Interviewer: The target is a DUF1064 domain-containing protein, possibly a single domain of it.

Target sequence: MKIGNVSAIVRNKYHNRRTKGFDSAKEWRRNKELETLQRVGEISELNRQVPFVLMPSYTISDETTKQGFRTVREIRYIADFTYRLKDGTRIIEDVKGMQTDVFKLKRKLLERKIALGVIEGEFRIY

Starting antibody Fv, heavy and light chains, each numbered sequentially: VH: EVQLQESGTELVKPGASVKISCKASGYTFTSYYMHWVKQRPEQGLEWIGYINPKSGFTKYNEKFKVKATLTADQSSSTAYMQLNSLTSEDSAVYFCKRVSPYDPSLDYWGQGTTLTVSS VL: DIELTQSPSSLSASLGGKVTITCKASQDIVELYGWYQHKPGKGPRLLIHYTSSLQPGIPSRFRGSGSGRDYSFSISNLEGGDIATYYCLQGRYPRTFGGGTKLEIK

Predicted structure:
């Protein structure tokens, strides 16, 4: 498949998992751009599918279970990419996807942690 | 489980340099940042800076940018802070502190290194 | 830099009593990074994270509150083990601590 045939990649996304690591052709293309930028020294510390913990897991009493408790699973935001600019600024990047209510909620939680300084970075939608 | 073992008490002369160590165990050293904090009785606690041991990237409090140099050795899982041109103002307890760049809910501190600068 | 003005610098209280410590930021910081307990010979211990969230294993007699520039921390039902110096911390870079509050229990 040559570089100009994005539709074949998109079709595989919905019916085939061979392109795993990237959820869309746009994300795949962005990865190649970022790899090039890192190779030429414009960015550093490129990472993919980066999990940020928004709420850690915990246990809660629950009399409806055999054990009398259940685990509430952690809430994560998975950034498509993180990297650093030349000036040291850390970028937390989401390649444009659906702006669902869940995404909007997670973005608010992430941006609050950034504002506090507990997560260092600048959030960007590409 | 997670432990940060700092170097012991240091007594040094003005004008000298010292290198304080912080040896990490019980976790993946390159997955967490190492922060450094200075403690003096009258000045309280001051944040010095951090290093990402995986990449070597550092961020400094501007007040300490000339005074301190942060490094890390992945093979020994040890972070270092070098302090130069020592004066009596550098006499303090220095802590290393592990901080996750992804999960800020827990931190771990070393026991502190007492540095005394005396002629 | 963001200054944290912590008050009082020292205080003395009775076993079983309650104390309140305040921390005022020089600008709006959204939330406080946390409150630390420090005893000699040990590293500081984080008690409360994000203004009001207790760390695991910290009893509910420790409480934090506040917003914007004004934050407070309280200890109820004081125990001898609460003798320590307490610090607030804000999380933006450069990170800065309050001046500390030395607690004694008589």
């Amino acid at each position: 498949m040559k570089i100009g045939n994005v539709s074949a990649i998109v079709r595989n996304k919905y019916h085939n998992r061979r392109t795993k690591g990237f959820d869309s052709a746009k994300e795949w293309r962005r990865n190649k751009e970022l790899e090039t930028l890192q190779r030429v020294g414009e960015i550093s510390e490129l990472n993919r599918q980066v999990p940020f913990v928004l709420m850690p897991s915990y246990t809660i009493s629950d009399e409806t279970t055999k054990q009398g408790f259940r685990t509430v699973r952690e809430i994560r935001y998975i950034a498509d990419f993180t990297y650093r600019l030349k000036d040291g600024t850390r970028i937390i990047e989401d390649v444009k996807g659906m702006q669902t209510d869940v995404f909007k909620l997670k973005r608010k939680l992430l941006e609050r942690k950034i504002a506090l300084g507990v997560i260092e970075g600048e959030f960007r939608i590409y | 489980e997670v432990q940060l073992q700092e170097s012991g008490t240091e007594l040094v002369k003005p004008g000298a340099s010292v290198k304080i160590s912080c040896k990490a165990s019980g976790y993946t050293f390159t997955s967490y940042y190492m922060h450094w904090v200075k403690q003096r009785p009258e000045q309280g606690l001051e944040w010095i800076g951090y290093i990402n041991p995986k990449s070597g990237f550092t961020k400094y409090n501007e007040k300490f940018k000339v005074k301190a140099t942060l490094t890390a050795d992945q093979s020994s899982s040890t972070a270092y802070m070098q302090l130069n041109s020592l004066t009596s103002e550098d006499s303090a307890v220095y802590f290393c502190k592990r901080v996750s760049p992804y999960d800020p809910s827990l931190d771990y501190w070393g026991q502190g290194t007492t540095l005394t600068v005396s002629s | 830099d963001i200054e944290l003005t912590q008050s009082p610098s020292s205080l003395s209280a009775s076993l079983g009593g309650k104390v309140t410590i305040t921390c005022k930021a020089s600008q709006d910081i959204v939330e406080l990074y946390g409150w630390y307990q420090h005893k000699p010979g040990k590293g500081p211990r984080l008690l409360i994270h994000y203004t009001s969230s207790l760390q695991p294993g910290i009893p509910s007699r420790f409480r934090g509150s506040g917003s914007g520039r004004d934050y407070s921390f309280s200890i109820s039902n004081l125990e001898g083990g609460d003798i320590a110096t307490y610090y607030c911390l804000q999380g933006r870079y450069p990170r800065t601590f309050g001046g500390g509050t030395k607690l004694e229990i008589k």

Every structure and every effect on binding discussed here is computed, resting on how a structure prediction model judges the interface, and none of it is measured.

True or false: heavy Y33->W, in CDR-H1, would boost the binder's predicted affinity for the target.

Designer: False; predicted affinity stays about level, so the starting design remains the current lead. Heavy Y33 hydrogen-bonds to target R84. W33 gives up that bond and lies against target R90 and E120 instead. My inference is that the broad aromatic surface roughly repays the lost polar contact.

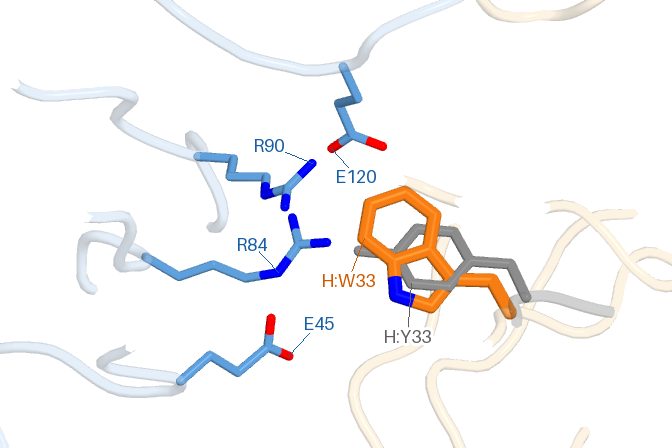
Close-up of heavy Y33->W, with the old side chain in gray, the new one in orange and target residues E45, R84, R90 and E120 in blue. Each close-up shows one of several predicted models, with close polar atoms joined by dashes; some don't hold up in repeat predictions, and the text doesn't count them.

Interviewer: Could you tell me whether light Y50->L, in CDR-L2, weakens or strengthens the binder's predicted grip on the target?

Designer: Neither; the modelled grip is essentially unchanged, and the lead stays as it is. Light Y50 hydrogen-bonds to target K113 and rests against L116 and V118. L50 only grazes those three, and nearby light V30 loses its packing against target R112. Leucine is smaller and has no polar group, which fits the thinner contacts. Why that costs nothing overall, the contacts don't say.

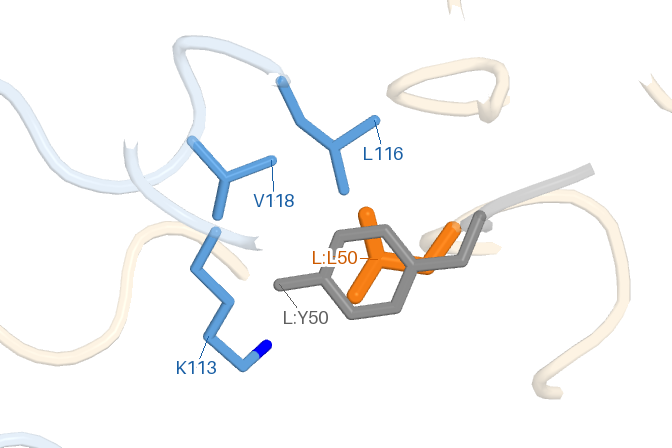
Close-up of light Y50->L beside target residues K113, L116 and V118.

Interviewer: Next is a pair of heavy-chain edits made together, F57->Y in CDR-H2 and Y102->W in CDR-H3. Could they weaken the interaction?

Designer: Yes, the prediction is a much weaker interaction, and neither edit is kept. In the current lead, heavy F57 covers target R84 and G88. Heavy Y102 sits against V50 and F52, and its backbone pairs with the backbone of V53. With both edits in place, the model finds no placement it trusts for either residue. Tryptophan's extra bulk at 102 could be the trouble, but this candidate can't separate the two edits.

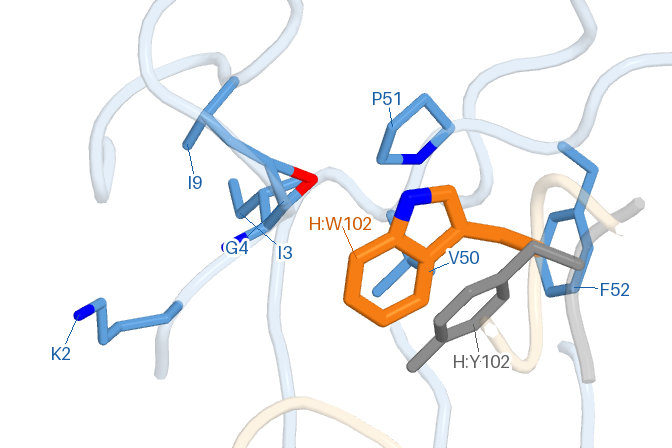
Close-up of heavy Y102->W, with target residues V50, P51 and F52 among those drawn.

Interviewer: Will the target be bound less tightly after heavy P101->D, in CDR-H3?

Designer: Yes, far less tightly by prediction, so proline stays. Heavy P101 is only in light contact with target F52, R90 and I119, yet with D101 the model no longer commits to a binding pose. Charge alone doesn't account for this, since an aspartate near R90 might be expected to help. The contacts leave the result unexplained.

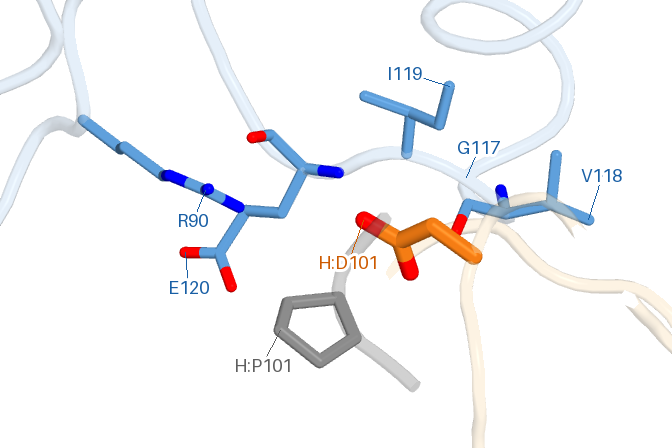
Close-up of heavy P101->D, laid onto the earlier design's pose, near target residues R90, V118, I119 and E120.

Interviewer: True or false: heavy F57->Y and light Y50->E, made together, would boost predicted affinity.

Designer: True, predicted affinity goes up, and both edits carry forward into the current lead. Heavy Y57 covers target R84 and G88 just as F57 does. Light E50 replaces tyrosine's hydrogen bond to K113 with a salt bridge, and still touches V118 while letting go of L116. There are losses too: heavy Y50 drops its hydrogen bond to R84 and its packing on E120, and light Y93 also leaves E120. The new pairing of opposite charges at K113 is a plausible source of the gain, though the two edits are never tested apart.

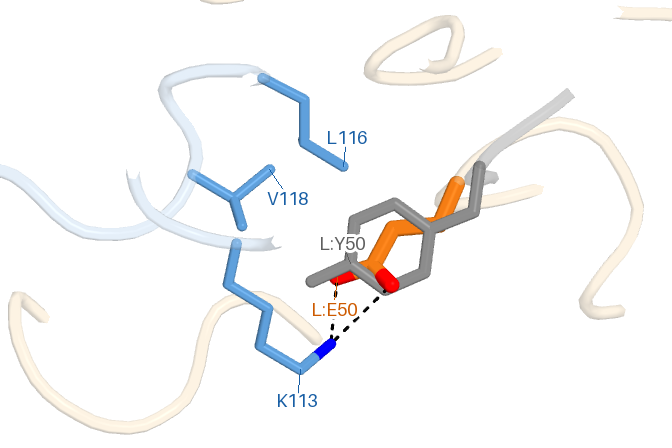
Close-up of light Y50->E beside target residues K113, L116 and V118.

Interviewer: Does light V30->W, in CDR-L1, weaken or strengthen the predicted grip?

Designer: It weakens it severely, according to the model, so valine stays. Light V30 nestles against target R112, A115 and L116. With W30, no reliable pose emerges. Tryptophan is much larger than valine, so the likely reading is that this spot lacks room for it.

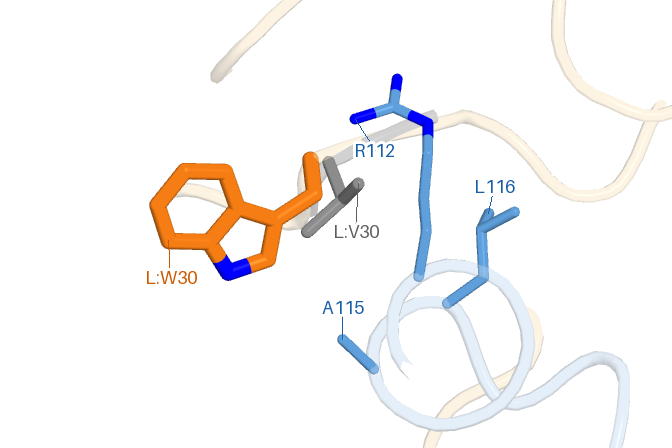
Close-up of light V30->W beside target residues R112, A115 and L116.

Interviewer: Could heavy Y102->F, in CDR-H3, weaken the interaction with the target?

Designer: Yes, it is predicted to weaken it, though not as drastically as the last edit, and tyrosine is kept. What is odd is that the listed contacts are identical: F102 still lies on target V50 and F52, and its backbone still pairs with V53. The only chemical difference is the lost hydroxyl, so that group may matter in a way the contact list doesn't capture.

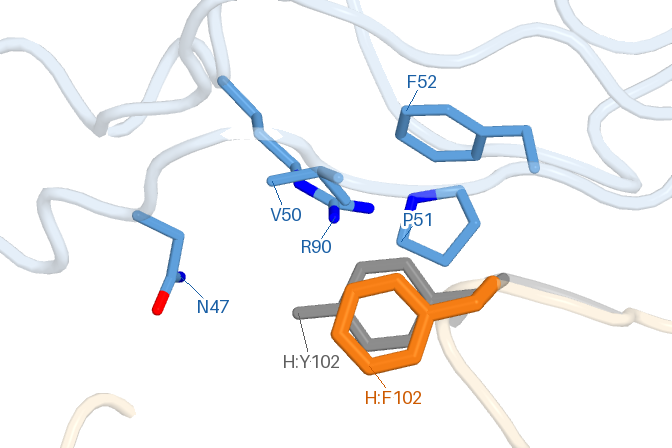
Close-up of heavy Y102->F, with target residues V50, P51, F52 and R90 among those drawn.

Interviewer: Heavy Y33->W comes round again, this time on the current lead, which carries heavy Y57 and light E50. Will the target be bound less tightly?

Designer: No, more tightly by prediction, and W33 joins the lead. The direct exchange is the same as before: the hydrogen bond to target R84 goes, and packing against R90 and E120 arrives. This time heavy Y50 also settles against E120, a contact the lead had been missing. That extra support may be why the same edit now pays off. An edit's value can depend on the design around it.

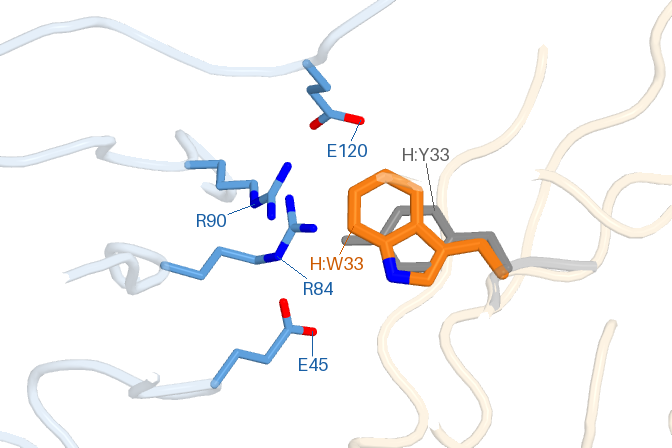
Close-up of heavy Y33->W in the current lead, beside target residues E45, R84, R90 and E120.

Interviewer: True or false: light E50->R, in CDR-L2, would boost predicted affinity.

Designer: False; predicted affinity falls sharply, and glutamate stays. Light E50 forms a salt bridge with target K113 and touches V118. R50 lies against L116 and puts its positive charge close to target R112, while the whole binder is modelled in a different pose. Repulsion between like charges is the natural inference.

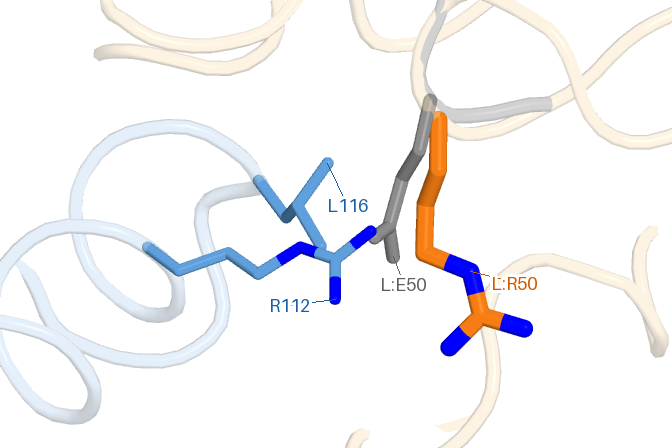
Close-up of light E50->R, with the old binder laid onto the new pose, beside target residues R112 and L116.

Interviewer: How about heavy Y57->K in CDR-H2 together with light R95->L in CDR-L3: do they weaken or strengthen the predicted grip?

Designer: They weaken it greatly in the model, and neither is adopted. Heavy Y57 covers target R84 and G88, while the side chain of light R95 hydrogen-bonds to the backbone of G117. After the edits, neither position has a dependable placement. Lysine would bring positive charge towards R84, and leucine can't make R95's hydrogen bond. Either could hurt, and the candidate doesn't say which does.

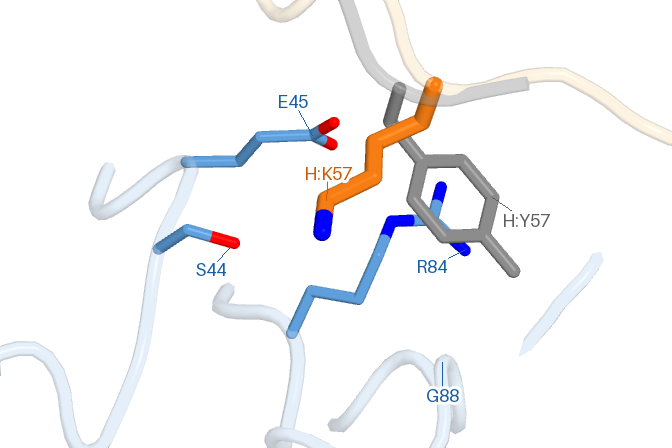
Close-up of heavy Y57->K near target residues S44, E45, R84 and G88.

Interviewer: Could heavy Y50->K, in CDR-H2, weaken the interaction?

Designer: Yes, by a wide margin in the prediction, so tyrosine remains. Heavy Y50 hydrogen-bonds to both target R84 and E120 and also packs against E120. With K50, the model has no pose it stands behind. Lysine could in principle attract E120, but it would also crowd R84 with a second positive charge, and it lacks tyrosine's aromatic ring.

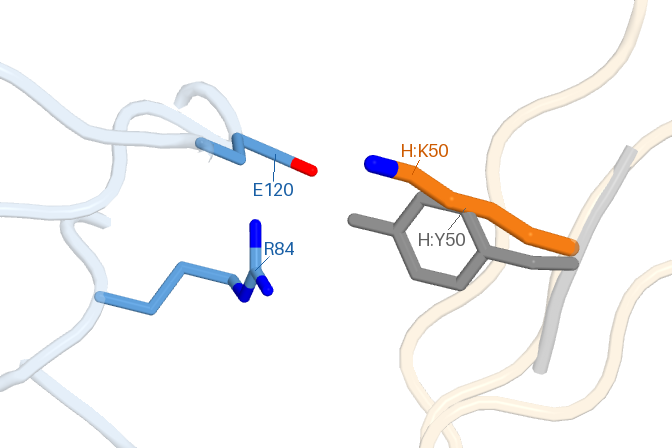
Close-up of heavy Y50->K, laid onto the earlier design's pose, beside target residues R84 and E120.

Interviewer: Will the target be bound less tightly after two CDR-H3 and CDR-L3 edits made together, heavy D103->S and light R92->N?

Designer: Yes, less tightly by prediction, and both are dropped. Heavy S103 still rests on target V53, as D103 does. The visible change is on the light chain: the side chain of R92 hydrogen-bonds to the backbone of A115, whereas N92 merely skims I114, A115, L116 and G117. Asparagine's shorter reach may explain that loss, but the pair isn't split, so the blame stays provisional.

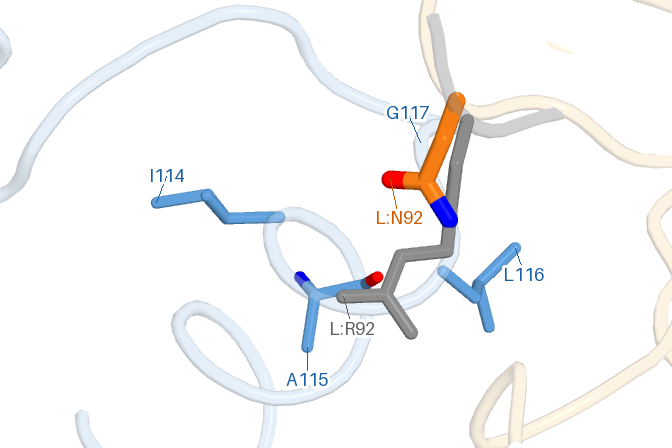
Close-up of light R92->N beside target residues I114, A115, L116 and G117.

Interviewer: True or false: heavy D103->G, on its own, would boost predicted affinity.

Designer: True, predicted affinity rises, and G103 enters the lead. The residue itself does less, trading D103's packing on target V53 for faint contact with V53, V118 and I119. Its neighbours do more. The backbone of heavy P101 now hydrogen-bonds to R90, and heavy P104 reaches V53 and P56, although heavy Y102 loses F52. Glycine has no side chain, which may let the loop settle closer.

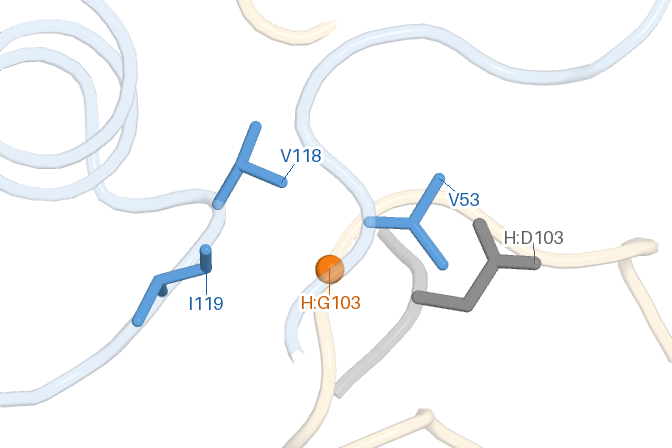
Close-up of heavy D103->G beside target residues V53, V118 and I119.

Interviewer: Two light-chain edits next, I29->E in CDR-L1 and R95->N in CDR-L3. Do they weaken or strengthen the predicted grip?

Designer: They weaken it heavily, the model suggests, and the lead is unchanged. Light I29 has just a slight contact with target A115 and L116, while R95 hydrogen-bonds through its side chain to the backbone of G117. With both edits, neither residue is placed with any confidence. A charged glutamate suits a greasy spot poorly, and asparagine is shorter than arginine, but the two effects can't be told apart.

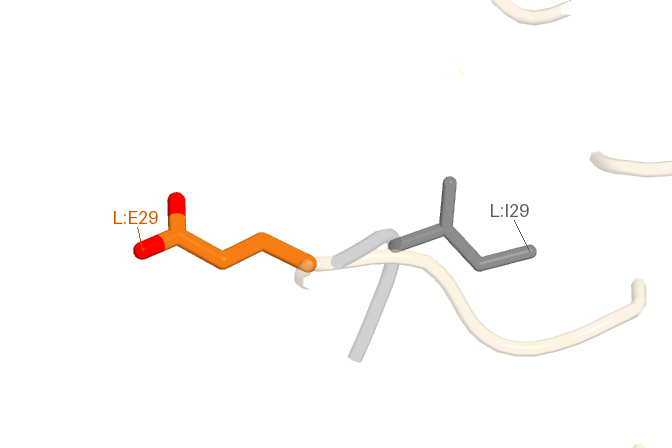
Close-up of light I29->E, where no target residue is close enough to be drawn.

Interviewer: Could light E31->T, in CDR-L1, weaken the interaction?

Designer: Yes, very substantially by prediction, so glutamate stays. Light E31 touches target R112 and L116 and forms a salt bridge with R112. T31 keeps the touch but, being uncharged, loses the salt bridge. Light V30 also comes away from R112, and heavy P104 from P56 and V118. As a lone edit, this points to the negative charge as the likely key.

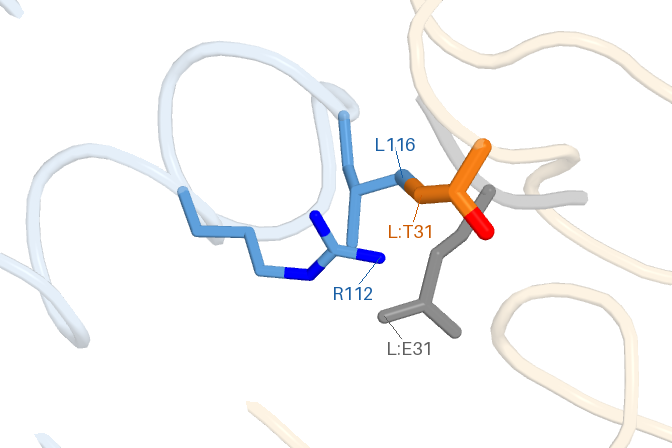
Close-up of light E31->T beside target residues R112 and L116.

Interviewer: Will the target be bound less tightly after heavy W33->K, in CDR-H1?

Designer: Yes, much less tightly in the model, and tryptophan stays. Heavy W33 lies against target R90 and E120. K33 does gain a salt bridge with E120, but it also sits near two positive residues, R84 and R90. Heavy N52 loses its hydrogen bond to E45, and the P101 backbone loses its bond to R90. The likely inference is that one good charge pairing doesn't offset the two poor ones.

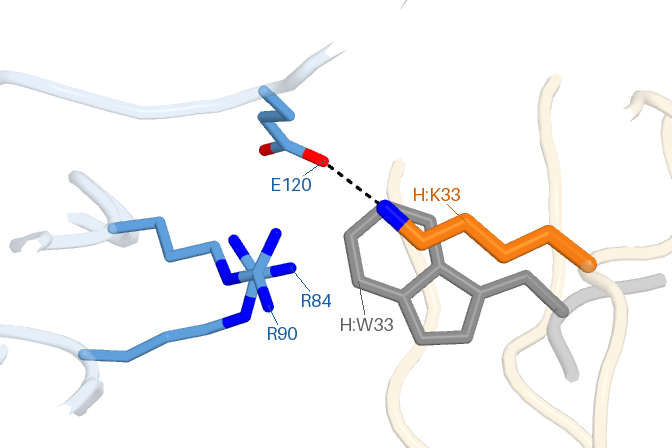
Close-up of heavy W33->K beside target residues R84, R90 and E120.

Interviewer: True or false: light E50->R, tried again now that the lead carries heavy W33 and G103, would boost predicted affinity.

Designer: False; predicted affinity again drops a long way, and E50 is retained. Here R50 sits close to target K113, so the salt bridge gives way to two like charges, with some packing on L116. Light V30 and E31 lose their packing on R112, and heavy P104 loses P56. Repulsion is again the simplest inference.

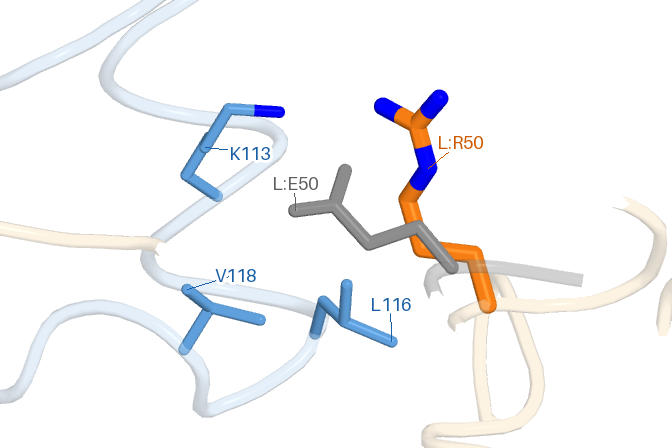
Close-up of light E50->R in the current lead, beside target residues K113, L116 and V118.

Interviewer: So which design comes out on top?

Designer: The lead carrying heavy Y33->W, F57->Y and D103->G plus light Y50->E. It is predicted to bind far better than the starting design, and its modelled interface is a confident one.

Final design: VH: EVQLQESGTELVKPGASVKISCKASGYTFTSYWMHWVKQRPEQGLEWIGYINPKSGYTKYNEKFKVKATLTADQSSSTAYMQLNSLTSEDSAVYFCKRVSPYGPSLDYWGQGTTLTVSS VL: DIELTQSPSSLSASLGGKVTITCKASQDIVELYGWYQHKPGKGPRLLIHETSSLQPGIPSRFRGSGSGRDYSFSISNLEGGDIATYYCLQGRYPRTFGGGTKLEIK

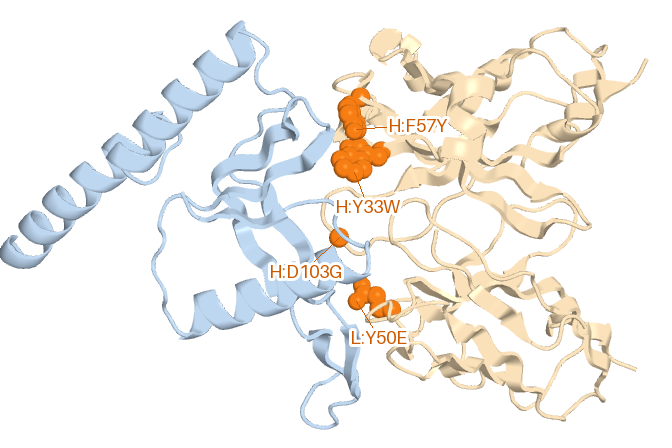
The whole final complex, with the target in pale blue, the binder in pale orange, and the side chains that differ from the start as orange spheres.

Interviewer: What, then, does this target want from a binder?

Designer: The predictions favor matching its charges. Target R112 and K113 are positive, and they call for negative side chains on the light chain: E31 for R112 and E50 for K113. Arginine at light 50 fares badly both times, while leucine there roughly matches the original tyrosine, so an uncharged residue is tolerated where a positive one is not.

Around target R84, R90 and E120, the predictions favor aromatic residues on the heavy chain: W33, Y50 and Y57. Lysine fares badly alone at 33 and at 50. At 57 it fails only alongside another edit, so that case is less certain. The benefit of W33 also depends on the rest of the design.

In CDR-H3, the advice is to keep P101 and Y102, since even the small step to phenylalanine at 102 costs predicted affinity. A glycine at 103 appears to help the loop around it. At light 30, a small greasy side chain such as valine suits the surface, and tryptophan does not.

Light R92 and R95 hold the target's backbone at A115 and G117 through their side chains. Keeping them looks prudent, but every edit there is tested with a partner, so their individual worth remains unproven.